The starting design was a 64-residue helical minibinder set against a DUF551 domain-containing protein.

Target: MTVRDAIEGFEIDNALLTGKEDGTVERNIMAIEALESMDNYRWIPVEERLPETSGVMREDEKLLILLPDGMRTVSFYISTSSGRKIFFDGWDTYNPVAWMPLPDNQN

Starting binder: NPPLSEAEEIYLLRLIAAVQRGEPIPSEEAYRFIAENRDAARDLFGDSSEDFDEFMRKLAAQAQ

Structure prediction before any mutation:
Amino acid sequence: MTVRDAIEGFEIDNALLTGKEDGTVERNIMAIEALESMDNYRWIPVEERLPETSGVMREDEKLLILLPDGMRTVSFYISTSSGRKIFFDGWDTYNPVAWMPLPDNQN
Amino acid sequence: NPPLSEAEEIYLLRLIAAVQRGEPIPSEEAYRFIAENRDAARDLFGDSSEDFDEFMRKLAAQAQ
């Protein structure tokens, strides 16, 4: 069972809970948020899934990427005009083995 | 107009990124390349016409 499978299970359970006011729906929401946090703070192999594409150089859409040699850098994941999807940092393209969302600077 | 090669797509992306950083475009030929491929450049901004308009304003400012 993947993290996404577990989240879907809780979402289905909550969709079936009508009129329930004993805190079960809230606890399931807390579990979903914790599981989503695990996905946001782990290396996601590119073979498992790819990120959503972003607009060119939008600051809030940067990712942390892991390269085959173990180096880490920041990159976007974008569609080119021909529809190709690439990891690009403004200078170079990359072929990472894994990626992770970067946290926003929220205040 | 023929479709851009992979190398040309990356070159266009590098030029867009440089303009967004406030860095100079290296040559008249680079400005011309952007102009000739305006539709491809527009597509790279997706549904954000505001970001594309800002890119075009920055590009025009550099041409001075």

Helix 1 made most of the interface. At one end, binder E6 and E9 formed salt bridges with target R84, and E9 hydrogen-bonded to target T80, S81 and S82. Midway, binder L13 rested on target strand residues I78 and F88. Farther along, binder R14, A17 and R21 met the target loops carrying M57 and G90 to D92. From helices 2 and 3, L44 reached target T80 and D51 paired with target R58.

All structures and outcomes described here were computed, and none was measured. Each mutant was compared with its template, the best design at that point.

## Mutant 1: positions 6 and 17

E to D at position 6, with A to I at position 17, ranked worse than the start. Binder E6 had paired with target R84, and A17 had fitted against target M57 and G90. The mutant could not be placed reliably. Isoleucine may have crowded that spot, but neither mutation was tested alone.

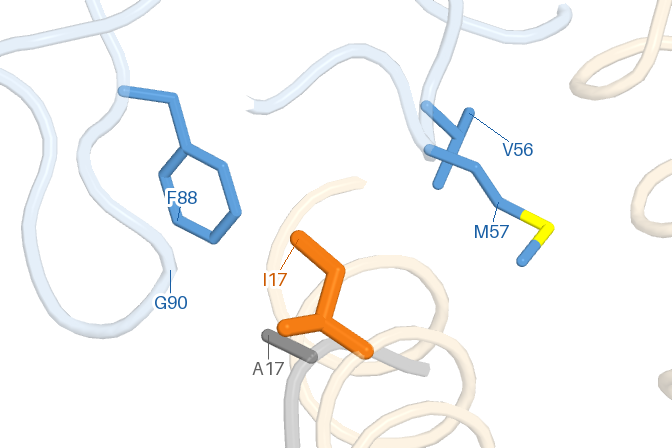
A to I at position 17 near target M57, F88 and G90, with the old side chain gray, the new one orange and target residues blue. In every panel, a dashed line is a polar contact in that particular model; the discussion ignores those that don't recur across predictions.

## Mutant 2: positions 44 and 46

L to M at position 44 and G to Q at position 46 together ranked better. Binder M44 kept leucine's contact with target T80 and added a backbone-to-backbone hydrogen bond with V56. Where glycine had made no lasting contact, Q46 lay along target T53 to G55, hydrogen-bonding to T53 and the S54 backbone. Engaging this loop plausibly outweighed the loss of binder E6's salt bridge. Both mutations entered the template.

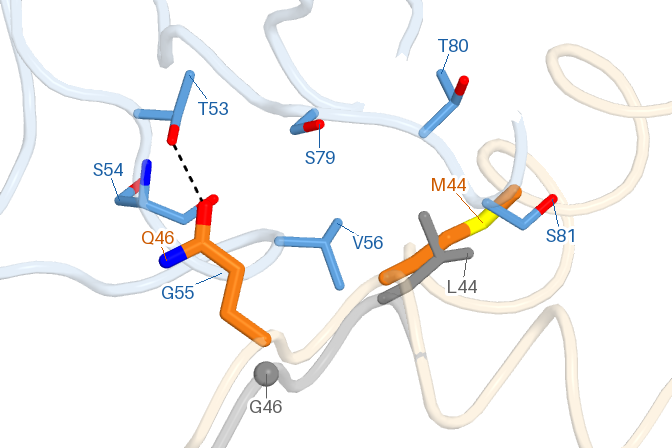
L to M at position 44 and G to Q at position 46, with target T53 to V56 and T80.

## Mutant 3: positions 14 and 46

Combining R to M at position 14 with Q to N at position 46 ranked far worse. Methionine could not reproduce the salt bridge to target D92, and asparagine had less reach toward target T53. Either might have mattered, and no dependable pose emerged.

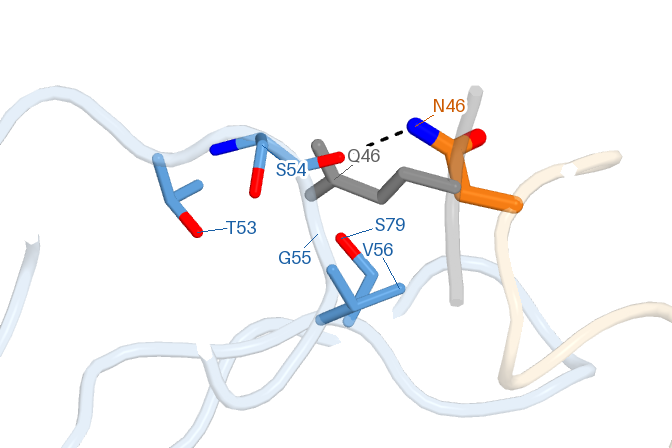
Q to N at position 46 beside target T53 to V56.

## Mutant 4: position 14

R to G at position 14 ranked far worse. Arginine had lain against target F88 and W91, bonded to the W91 backbone and paired with D92. Glycine lacks a side chain and tends to weaken helices, which could explain why the binder's placement became uncertain.

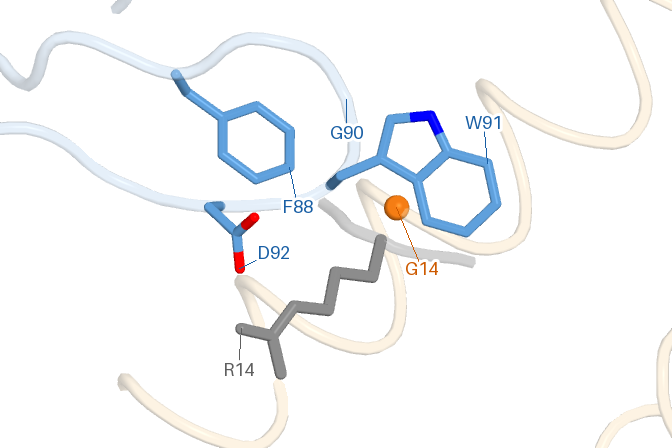
R to G at position 14 with target F88, W91 and D92.

## Mutant 5: positions 6 and 21

With E to D at position 6 and R to Q at position 21, the ranking was about the same, so the template stayed. Binder D6 gained a salt bridge and a hydrogen bond to target R84. Q21 lost arginine's contacts with target G90 and W91 and only grazed M57. Gain and loss may have cancelled.

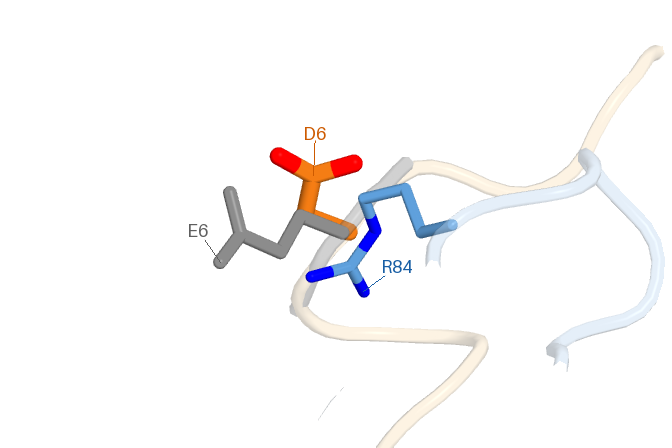
E to D at position 6 beside target R84.

## Mutant 6: position 9

E to L at position 9 ranked worse. Leucine touched target R84 and I86 but gave up the salt bridge and the hydrogen bonds to T80, S81 and S82. Nonpolar contact seemed a poor exchange beside these hydroxyl groups.

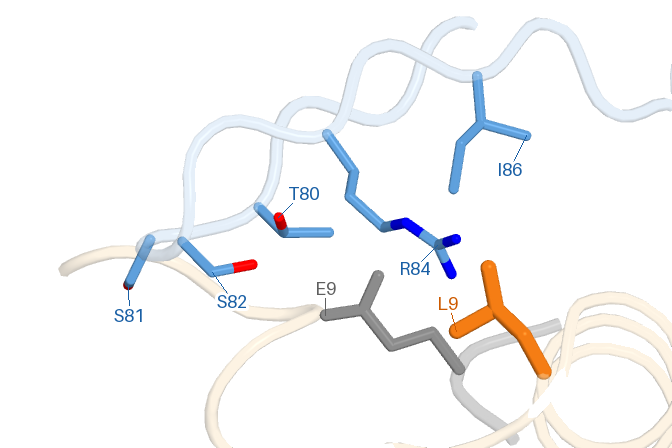
E to L at position 9 with target T80 to S82, R84 and I86.

## Mutant 7: position 13

The ranking was far worse for L to Y at position 13. Leucine had nestled among target V56, I78 and F88. Tyrosine was probably too bulky or polar for this hydrophobic patch, though no trustworthy pose was available to show it.

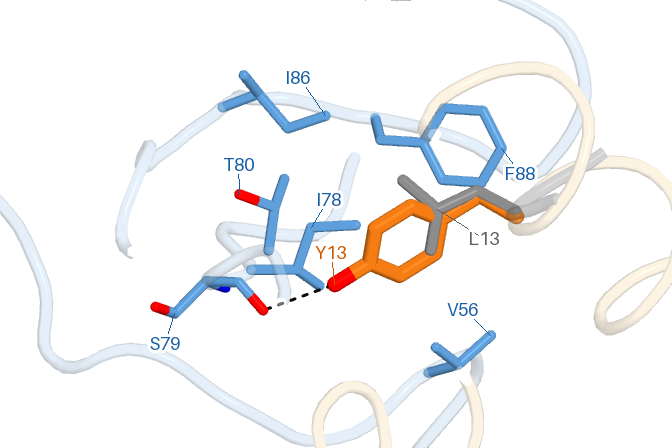
L to Y at position 13 among target V56, I78 and F88.

## Mutant 8: positions 9 and 40

E to Q at position 9 plus A to N at position 40 ranked worse. Binder Q9 still hydrogen-bonded to target T80, S81 and S82 but, being neutral, lost the salt bridge with R84. N40 met target S81 more fully than alanine had, apparently without compensating.

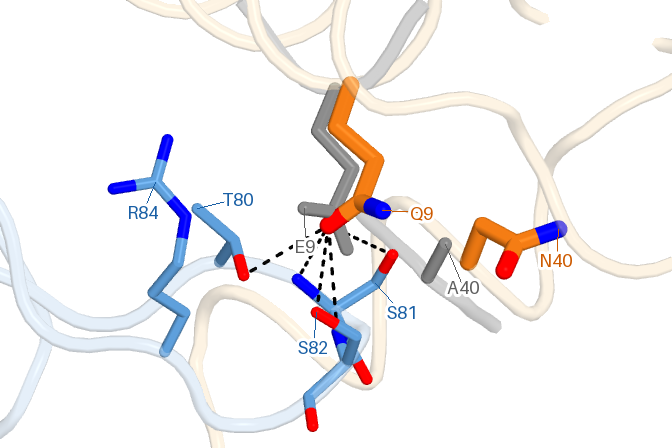
E to Q at position 9 and A to N at position 40, with target T80 to S82 and R84.

## Mutant 9: positions 9 and 13

Pairing E to I at position 9 with L to F at position 13 ranked far worse. Binder I9 touched target R84 but lost glutamate's polar bonds. F13 spread onto target T80, R84 and I86 while leaving V56. The binder shifted, and its hydrogen bonds from M44 to target V56 and from Q46 to target T53 disappeared.

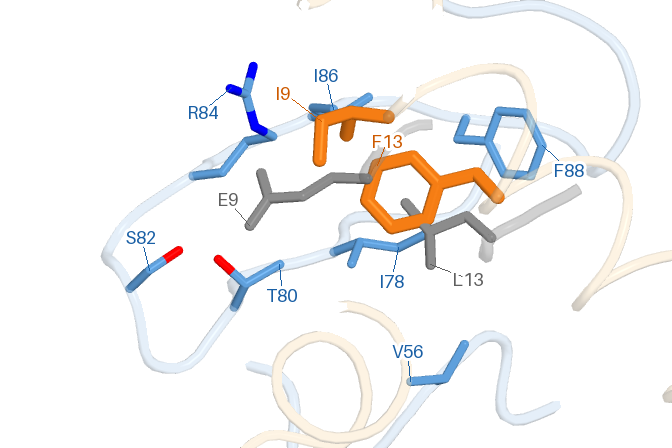
L to F at position 13 and E to I at position 9, with target I78, R84, I86 and F88.

## Mutant 10: positions 21 and 46

R to I at position 21, with Q to G at position 46, ranked far worse. Neither new residue held onto the target, whereas R21 had engaged target G90 and W91, and Q46 target T53 to G55. Loosening two loops at once was the likely cost.

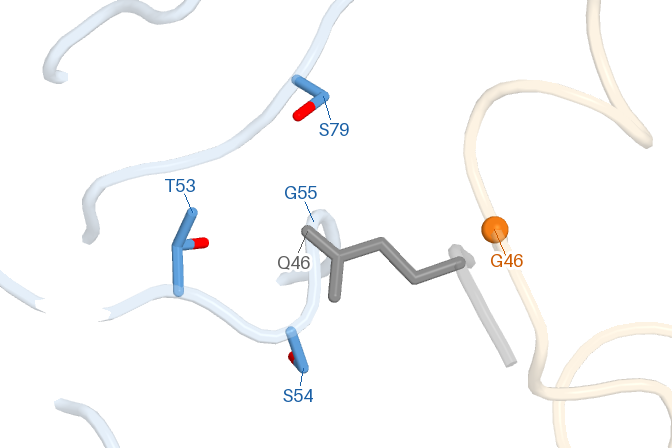
Q to G at position 46 beside target T53 to G55.

## Mutant 11: position 9

E to R at position 9 ranked far worse and left the pose in doubt. A long, positive side chain replaced the acid that had paired with target R84, so repulsion and crowding were both plausible.

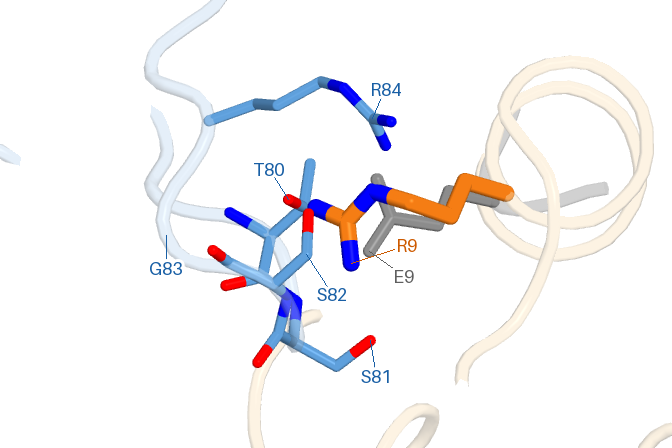
E to R at position 9, overlaid on the template's pose, near target T80 to R84.

## Mutant 12: position 9

On its own, E to Q at position 9 ranked worse. Hydrogen bonds to target T80, S81 and S82 survived, but this residue's salt bridge to R84 did not, and binder M44 lost its bond to target V56. Since the two side chains are similar in size, the result pointed to charge.

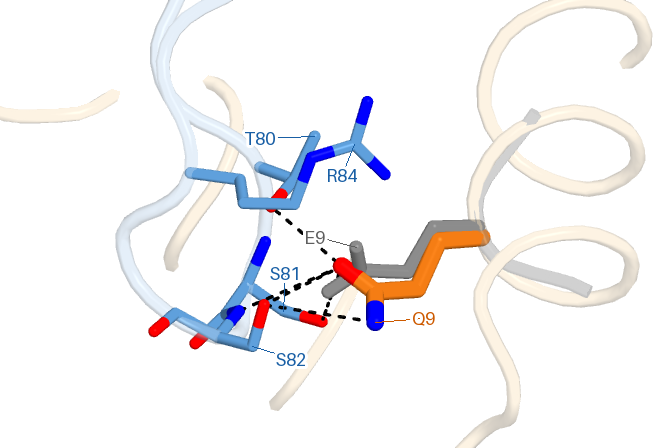
E to Q at position 9 with target T80 to S82 and R84.

## Mutant 13: position 16

I to L at position 16 ranked worse. Both isomers leaned on target V56, and the contacts did not explain the drop.

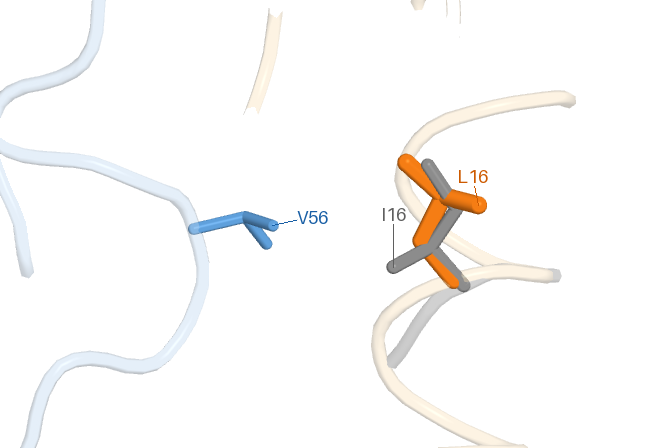
I to L at position 16 beside target V56.

## Mutant 14: position 51

D to F at position 51 left the ranking essentially unchanged and was not kept. Phenylalanine lay against target R58, which the template's aspartate had only brushed. Extra contact here seemed to count for little.

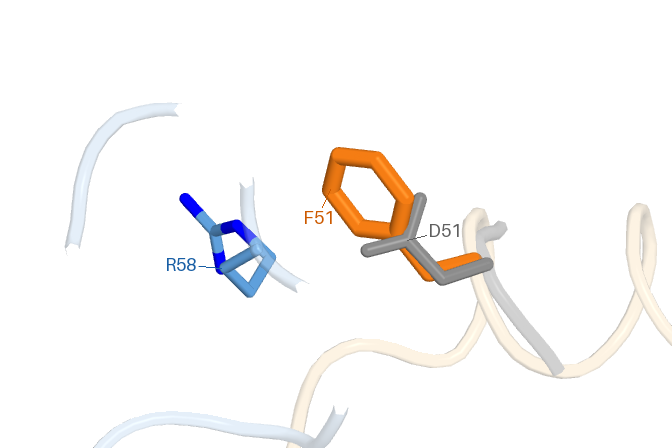
D to F at position 51 beside target R58.

## Mutant 15: position 20

Q to M at position 20 ranked better and joined the template. Glutamine had found no steady partner, while methionine settled against target M57. Its flexible, nonpolar side chain probably extended the hydrophobic face of helix 1 by a turn.

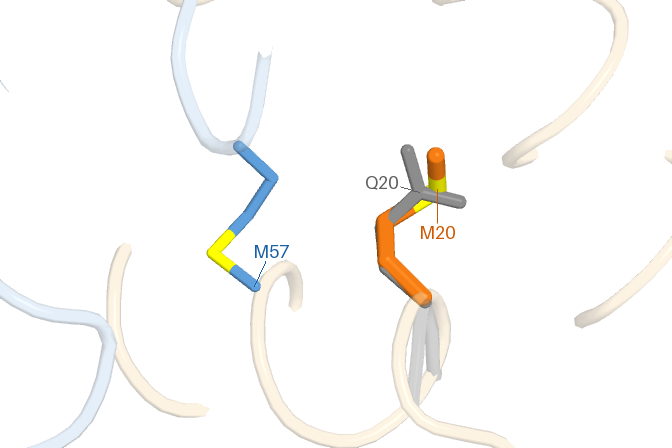
Q to M at position 20 beside target M57.

## Mutant 16: positions 9 and 13

E to N at position 9 together with L to K at position 13 ranked far worse. The pair removed the acid beside target T80 to S82 and put a charge where leucine had met target V56, I78, I86 and F88. Both could have hurt, and the complex was not modelled reliably.

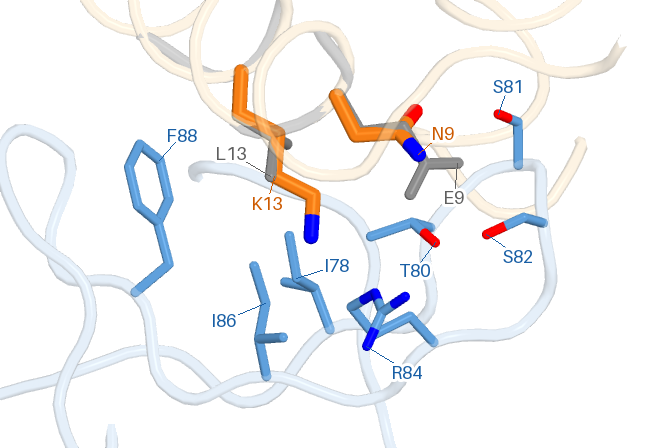
L to K at position 13 and E to N at position 9, overlaid on the template's pose, with target I78, T80, R84 and F88.

## Mutant 17: position 13

L to Q at position 13 also ranked far worse, with no clear placement. Glutamine is close to leucine in size, so its polarity was the likelier problem against target V56, I78, I86 and F88.

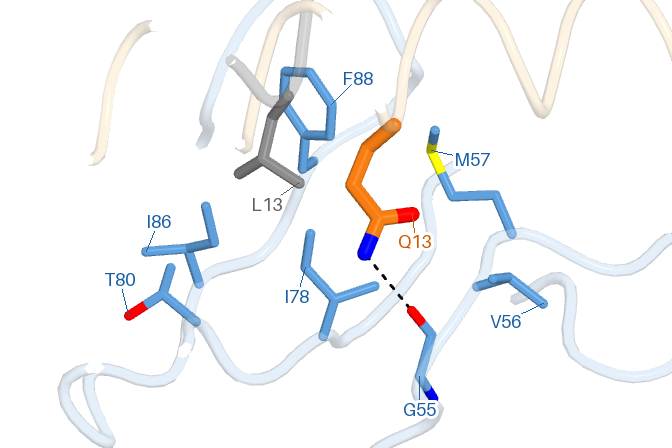
L to Q at position 13 among target V56, I78, I86 and F88.

## Mutant 18: position 9

E to D at position 9 ranked better and was carried forward. In this template, E9 no longer formed its salt bridge with target R84. Aspartate restored it, keeping hydrogen bonds to target T80 and S82 though not S81, and the backbone of binder L4 also bonded to R84. The shorter acid may have suited the spacing better.

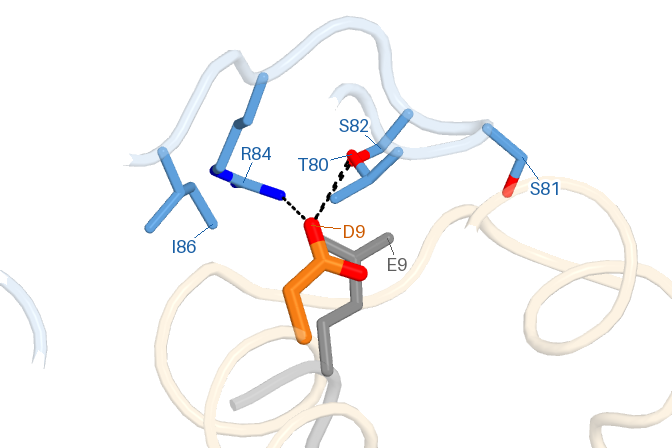
E to D at position 9 with target T80 to S82 and R84.

## Mutant 19: position 44

M to Y at position 44 ranked far worse. Tyrosine kept methionine's contacts and also pressed against target V56 and I78. However, binder A17 lost target M57, and binder Q46 lost part of its hold on target T53, suggesting that the ring disturbed the surrounding fit.

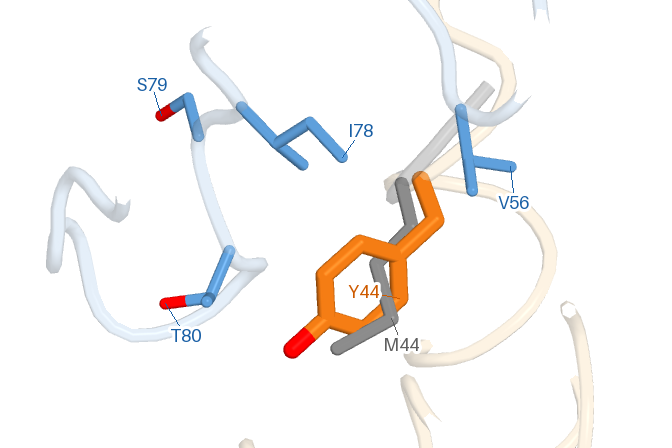
M to Y at position 44 with target V56, I78 and T80.

## The final design and the target's preferences

Mutant 18 was the best overall, ranking far better than the start with a confidently predicted interface. It carried E to D at position 9, Q to M at position 20, L to M at position 44 and G to Q at position 46.

Final binder: NPPLSEAEDIYLLRLIAAVMRGEPIPSEEAYRFIAENRDAARDMFQDSSEDFDEFMRKLAAQAQ

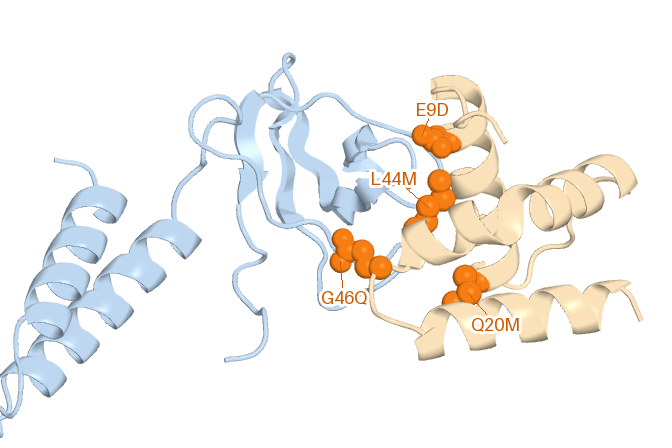
The final complex, with the target pale blue, the binder pale orange and side chains that differ from the start as orange spheres.

The predictions favored a hydrophobic center flanked by charged anchors. Binder position 13 did best with leucine against target V56, I86 and F88. Position 9 called for an acid, preferably aspartate, facing target T80, S82 and R84, and position 14 for arginine reaching target W91 and D92. Along the target's T53 to M57 loop, the favored binder residues were isoleucine at 16, methionine at 20, and M44 with Q46, introduced as a pair.

The mutations to avoid, by the same predictions, were neutral or positive residues at 9, polar or aromatic ones at 13, loss of arginine at 14 and tyrosine at 44. Added bulk was a poor trade when it came at the expense of established contacts nearby.